User: The target is an archaeal mannose-6-phosphate isomerase: MKTNAQNAGNGPKAKRARHSKKHPEPKTDVRPWGKFEEYATNRKVTVKIITVKKGGVLSLQSHKNREEHWVCLDNGLTAIIGNRKIPLRKGQLVIVPKGAKHRMIAKREARFLEISLGHFDENDIVRYEDRYGRAK

The starting binder is a nanobody: QVQLQESGGGLVQAGGSLRLSCAASGSISSMILLGWYRQAPGKLRELVAAIIIGDKIIYADSVKGRFTISRDNAKNTVYLQMNSLKAEDTAVYYCNAMDIENDRLQKYWGQGTQVTVSS

Co-folded model of the target and the binder:
């Protein structure tokens, strides 16, 4: 089955996502009729809508233990991911792989949806540049 | 794992109305995003409307005030009510959904339904 959405290009009181417990390794249970493998774990998923002010430039950062999926919600955003500079259209999805340097830049006030998959840890964040905190 | 099927497209006169439906083969209640995109000939696919995590709704500027996205979780169906249609709304309309399954982001697309607005 083919889809035309190769990328990307395809209320204020959101219900909380349910905690889904996922086992880190599969648990195998063997029965007379066969077996099942259980991959249930407690996985951390963080979903944010991020509003960036006109002219805003987020920190250039990376993290090893999370990947991020960004959906552009308003025109005016440019994603920097690794060495790529990607002007985003409303509705476009881009992926920030684990370990990739990334930042978001806004020409006008604009929002994006950030779906972060993996373990969140403030100590996992490496910040390379921070316009607002005076990099030295 | 989730299949999406659009219906309700067709030919309509300018100024008219049309309601699109998107039936999902599974639950939509916990989806991160439920949305409608469209693609006109020679143009890139663009977002029309989306319901994002819970009940936050966004619309393309070109359709605000004319289109309404909604959903019925009991029927696993997403709707797009399109009023005051214009020739510029002629496009194939695609249903889109995003969900987290087994620590992966899953993205689902329907096959599309044609909307043609005659002047």
């Amino acid at each position: 089955m083919k889809t035309n959405a190769q990328n990307a290009g395809n209320g204020p009181k959101a219900k909380r996502a349910r905690h889904s417990k996922k086992h880190p390794e599969p648990k195998t249970d063997v029965r007379p009729w066969g077996k099942f493998e259980e991959y249930a774990t407690n996985r951390k998923v963080t979903v944010k809508i991020i509003t960036v002010k006109k002219g805003g430039v987020l920190s250039l950062q990376s993290h090893k233990n999370r990947e991020e999926h960004w959906v552009c919600l308003d025109n005016g955003l440019t994603a920097i991911i690794g060495n790529r500079k990607i002007p985003l259209r409303k509705g476009q999805l881009v992926i920030v792989p684990k370990g990739a340097k990334h930042r978001m830049i806004a020409k006008r006030e604009a929002r994006f949806l950030e779906i972060s998959l993996g373990h969140f840890d403030e100590n996992d964040i490496v910040r390379y540049e921070d316009r607002y905190g005076r990099a030295k | 794992q989730v299949q999406l099927q659009e219906s309700g497209g067709g030919l309509v006169q300018a100024g008219g109305s049309l309601r699109l439906s998107c039936a999902a083969s599974g639950s939509i209640s916990s989806m991160i995003l439920l949305g409608w995109y469209r693609q006109a000939p020679g143009k890139l696919r663009e977002l029309v409307a989306a319901i994002i995590i819970g009940d936050k709704i966004i619309y393309a500027d070109s359709v605000k005030g004319r289109f309404t996205i909604s959903r019925d979780n009991a029927k696993n169906t997403v709707y797009l009510q399109m009023n005051s249609l214009k020739a510029e709304d002629t496009a194939v309309y695609y249903c889109n959904a995003m969900d987290i399954e087994n620590d992966r982001l899953q993205k689902y697309w329907g096959q599309g339904t044609q909307v043609t607005v005659s002047s």

How does it sit?

Reply: All structures and changes in binding here are predictions, not measurements. Numbering runs sequentially along each chain rather than following an antibody scheme.

The nanobody covers a largely hydrophobic patch of strands. Its I32 in CDR1 rests on target V47, L113 and I115, while I52 in CDR2 meets target L73 and L113. From CDR3, M98, I100 and L105 reach target V71, V45 and H69, respectively. Framework Y37 hydrogen-bonds to the backbone of target G91.

User: What happens with I100->V and E101->R, both in the binder's CDR3?

Reply: This design comes out ahead in the prediction and becomes the reference. The pose shifts, and the smaller V100 keeps target V45 while adding L117. Position 101 has no steady contact with either charge. Better packing at 100 is plausible, but neither swap can be credited alone.

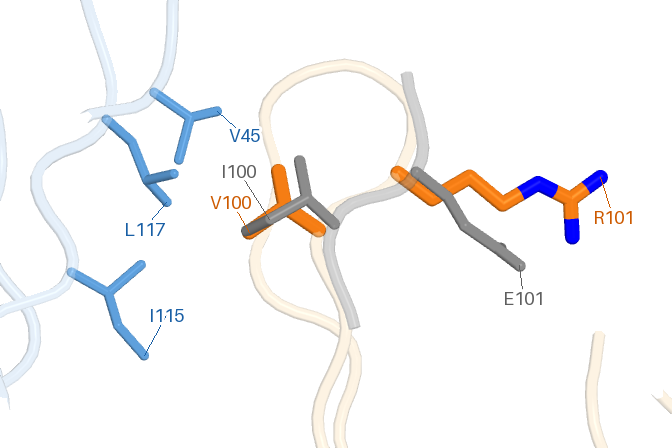
I100->V and E101->R near target V45, I115 and L117, with old side chains gray, new ones orange and target residues blue. The close-ups each come from a single predicted structure, whose polar contacts are dashed; the text follows the consensus of the predictions, so the two can differ.

User: How about R104->M in the same loop?

Reply: It comes out behind in the prediction, so R104 stays. Both side chains only graze target L117. The pose moves, but the contacts don't explain the drop.

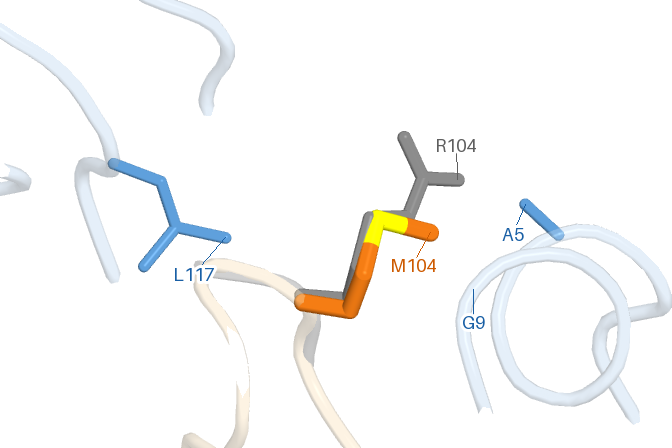
R104->M with target A5, G9 and L117.

User: And R104->Q?

Reply: The prediction puts it level with the reference, which stands. Glutamine brushes target L117 just as arginine does. The positive charge seems dispensable, though a polar residue may suit this spot better than methionine.

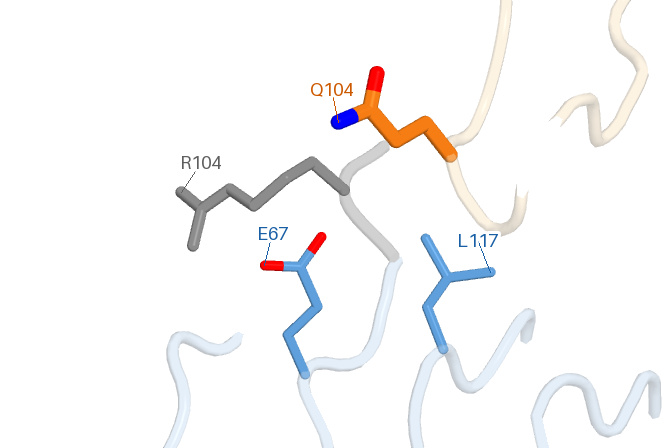
R104->Q with target E67 and L117.

User: What about I32->F in CDR1 together with V100->D?

Reply: The pair comes out far behind in the prediction and is dropped. In the reference, I32 lies against target V47 and I115, and V100 against V45 and L117. The new design has no reliable pose. A bulky ring could crowd the first patch, and a carboxylate would be costly to bury in the second, but their effects can't be separated.

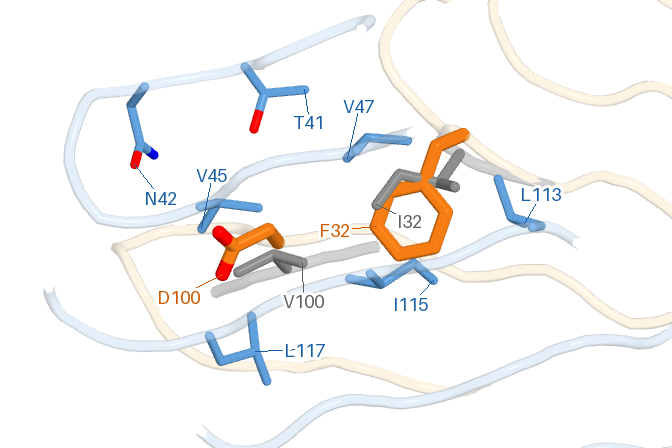
I32->F and V100->D laid onto the reference pose, near target V45, V47, I115 and L117.

User: Suppose G54->P in CDR2 is paired with V100->L?

Reply: That lands far behind in the prediction, and neither is kept. L100 still meets target V45 and L117, while position 54 goes from skimming target H23 and Y39 to skimming only Y39.

As the pose shifts, binder I32 loses target V47, binder L47 loses target K90, and the hydrogen bond from binder Y37 to target G91 breaks. Binder D61 also nears the like-charged target D74. Either proline's rigid backbone or leucine's different shape could be responsible.

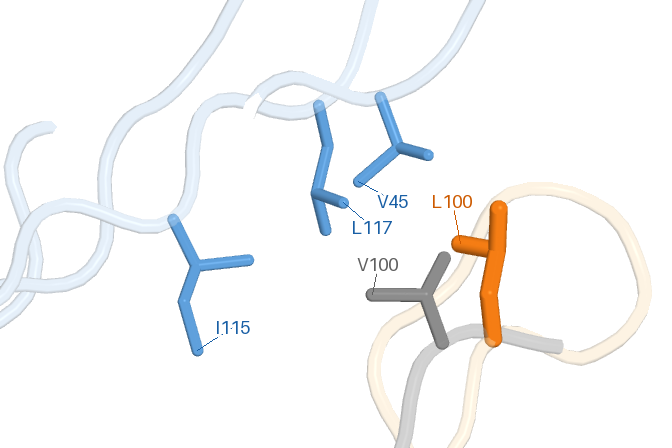
V100->L with target V45, I115 and L117.

User: And I52->E in CDR2 with V100->Y?

Reply: In the prediction this design trails far behind, leaving the reference unchanged. Binder I52 ordinarily sits against target I49 and L113, and V100 against V45 and L117, but here no dependable pose emerges. Charge on a greasy surface, a large ring in valine's place, or both may be the trouble.

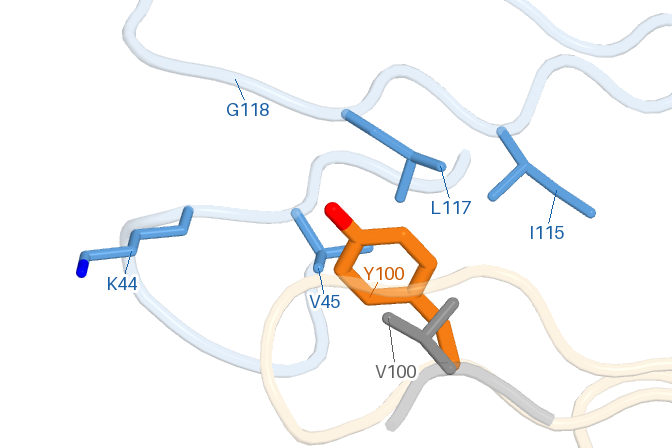
V100->Y laid onto the reference pose, near target K44, V45, I115 and L117.

User: What does K56->L do in CDR2?

Reply: It comes out ahead in the prediction, giving a new reference. The lysine forms a salt bridge with target E37 and leans on I49. Leucine gives up both and, in a shifted pose, packs against target R111. Arginine's hydrocarbon stem can support a nonpolar neighbor, and removing a positive charge near it may also help.

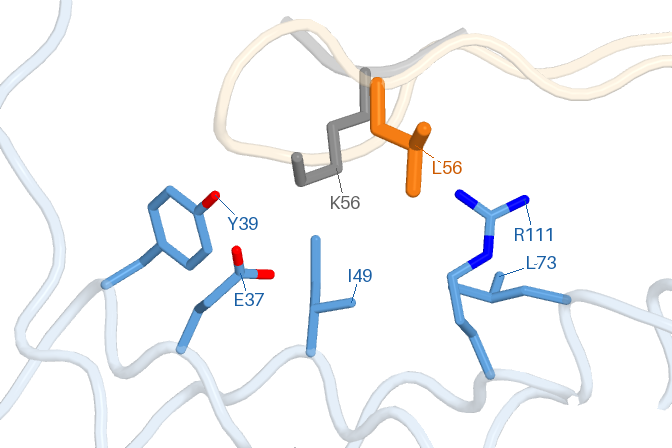
K56->L with target E37, I49 and R111.

User: How does L33->W in CDR1 fare?

Reply: It finishes about even in the prediction, so L33 remains. Leucine hardly reaches target V71, whereas tryptophan lies against V71 and L73, and binder M98 picks up target L93. There seems to be room for the ring, but the added contact brings no clear gain.

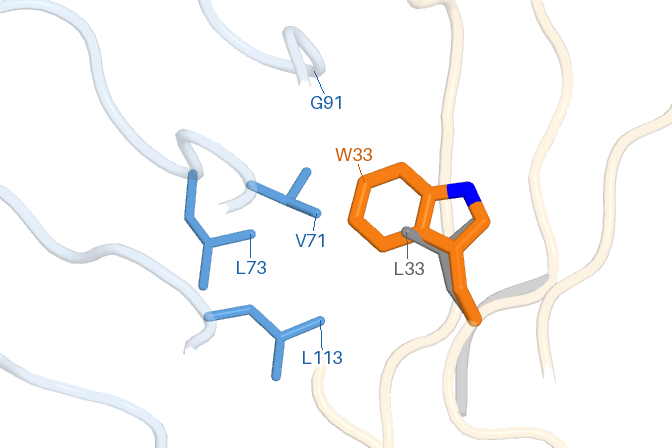
L33->W with target V71, L73, G91 and L113.

User: What about D55->N in CDR2?

Reply: The prediction shows no real change, and the swap is left out. Aspartate just brushes target K21, and asparagine has no lasting contact in the shifted pose. This charge appears to contribute little.

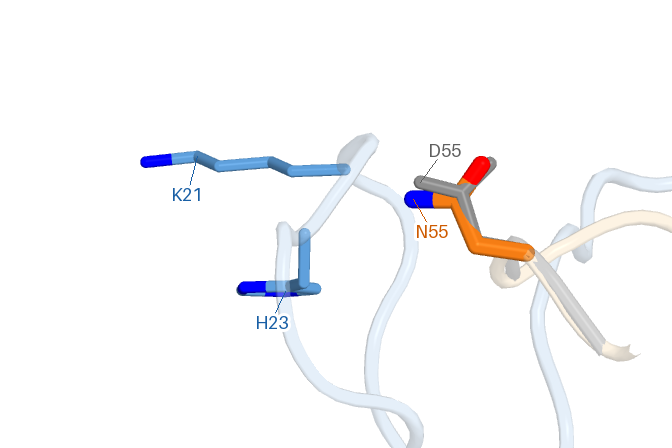
D55->N with target K21 and H23.

User: And I32->T combined with I52->E?

Reply: Together they come out far behind in the prediction and are discarded. The two isoleucines cover target V47, L73, L113 and I115, and without them no trustworthy pose is found. Both swaps put polar groups against hydrophobic side chains, though this design can't apportion the loss.

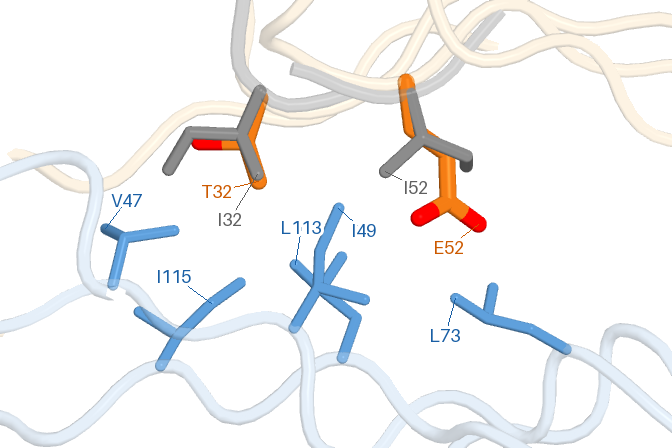
I32->T and I52->E laid onto the reference pose, near target V47, L73, L113 and I115.

User: What does I52->N do by itself?

Reply: It falls far behind in the prediction, so I52 stays. Isoleucine's packing against target L73 and L113 gives way to an unresolved pose. Asparagine is similar in size and uncharged, which suggests that this position needs hydrophobicity. That also fits both designs carrying glutamate here.

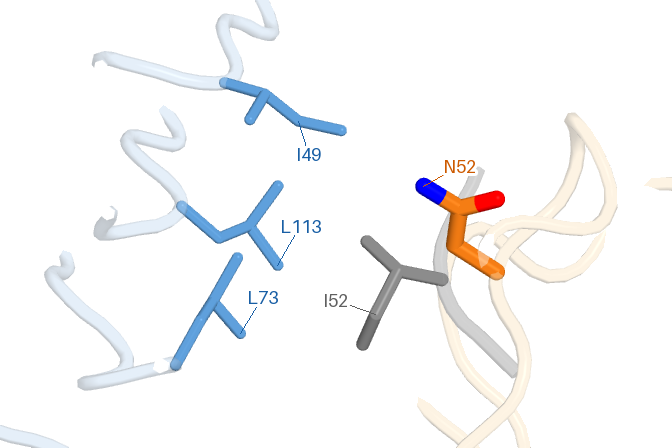
I52->N laid onto the reference pose, near target I49, L73 and L113.

User: How about K107->Q in CDR3?

Reply: The two designs are roughly tied in the prediction, and K107 is retained. Lysine lies along target L93, while glutamine only grazes it as the pose moves. Neither that packing nor the charge looks essential.

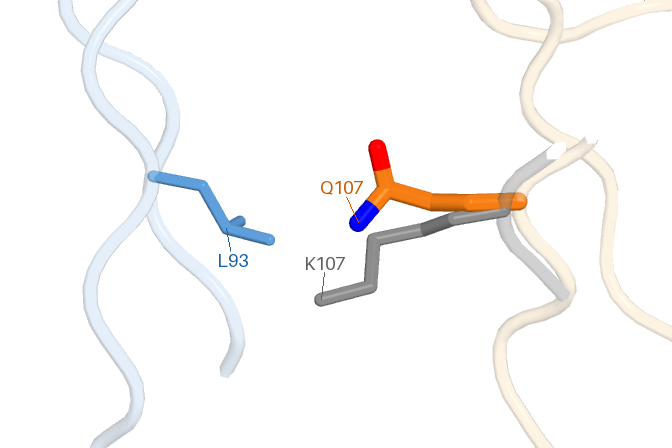
K107->Q with target L93.

User: And D103->V, also in CDR3?

Reply: This one comes out ahead in the prediction and takes over as the reference. Aspartate packs against target K44 and forms a salt bridge with it. Valine keeps the packing and adds target L117, although binder L105 loses target I115 as the pose adjusts. An exposed salt bridge competes with water, so covering a nonpolar surface may be worth more.

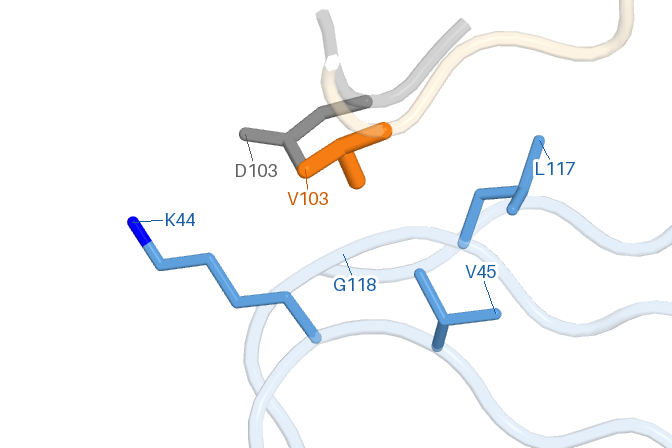
D103->V with target K44, V45, L117 and G118.

User: What does L33->W do on this reference?

Reply: Again it draws level in the prediction and isn't carried forward. Where leucine skims target V71, tryptophan covers V71, L73 and G91. Binder I58 gains target K90 and binder M98 gains target L93, but binder I52 loses target I49. These changes may offset one another.

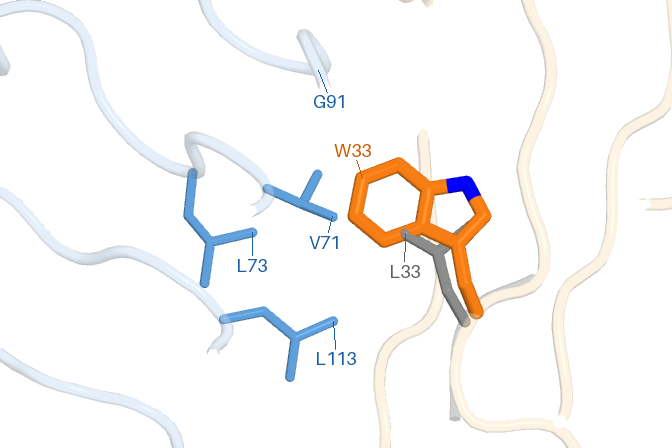
L33->W with target V71, L73, G91 and L113.

User: What about S29->N in CDR1?

Reply: It makes no clear difference in the prediction, so S29 stays. Both small polar residues make only glancing contact with target S20, suggesting a peripheral position.

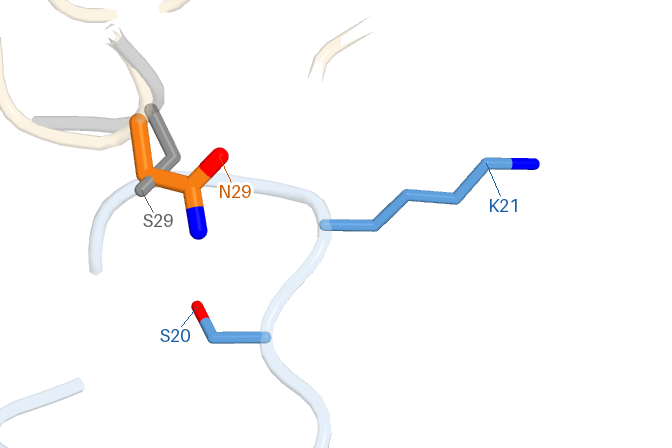
S29->N with target S20 and K21.

User: Which design is best overall?

Reply: The one carrying K56->L, I100->V, E101->R and D103->V. It comes out far ahead of the start in the prediction, with a confidently modelled interface. Its sequence is: QVQLQESGGGLVQAGGSLRLSCAASGSISSMILLGWYRQAPGKLRELVAAIIIGDLIIYADSVKGRFTISRDNAKNTVYLQMNSLKAEDTAVYYCNAMDVRNVRLQKYWGQGTQVTVSS

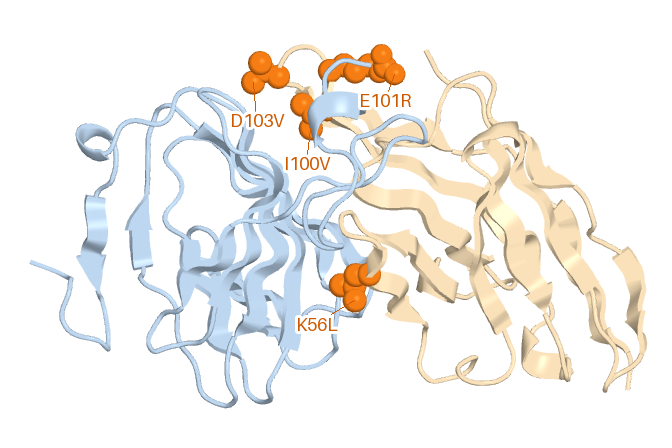
The whole final complex, with the target pale blue, the binder pale orange and side chains that differ from the start as orange spheres.

User: So what does this target want from a binder?

Reply: The predictions favor medium-sized aliphatic side chains across its hydrophobic strands. Binder I52 against target I49, L73 and L113 is the clearest case. Binder I32 covers target V47, L113 and I115, and V100 covers V45 and L117, although the evidence for those two comes from paired swaps.

At the edges, the predictions prefer leucine at binder 56 beside target R111 and valine at binder 103 beside target K44 and L117, even at the cost of salt bridges. Binder Y37 and Y59 supply hydrogen bonds involving the backbone at target G91 and K90, and binder D61 pairs with K90's charge.

The predictions argue against polar residues at binder 52 and methionine at 104, and less certainly against polar or bulky replacements at 32 and 100. The swaps tried at 29, 33, 55 and 107 are tolerated, but bring no predicted gain.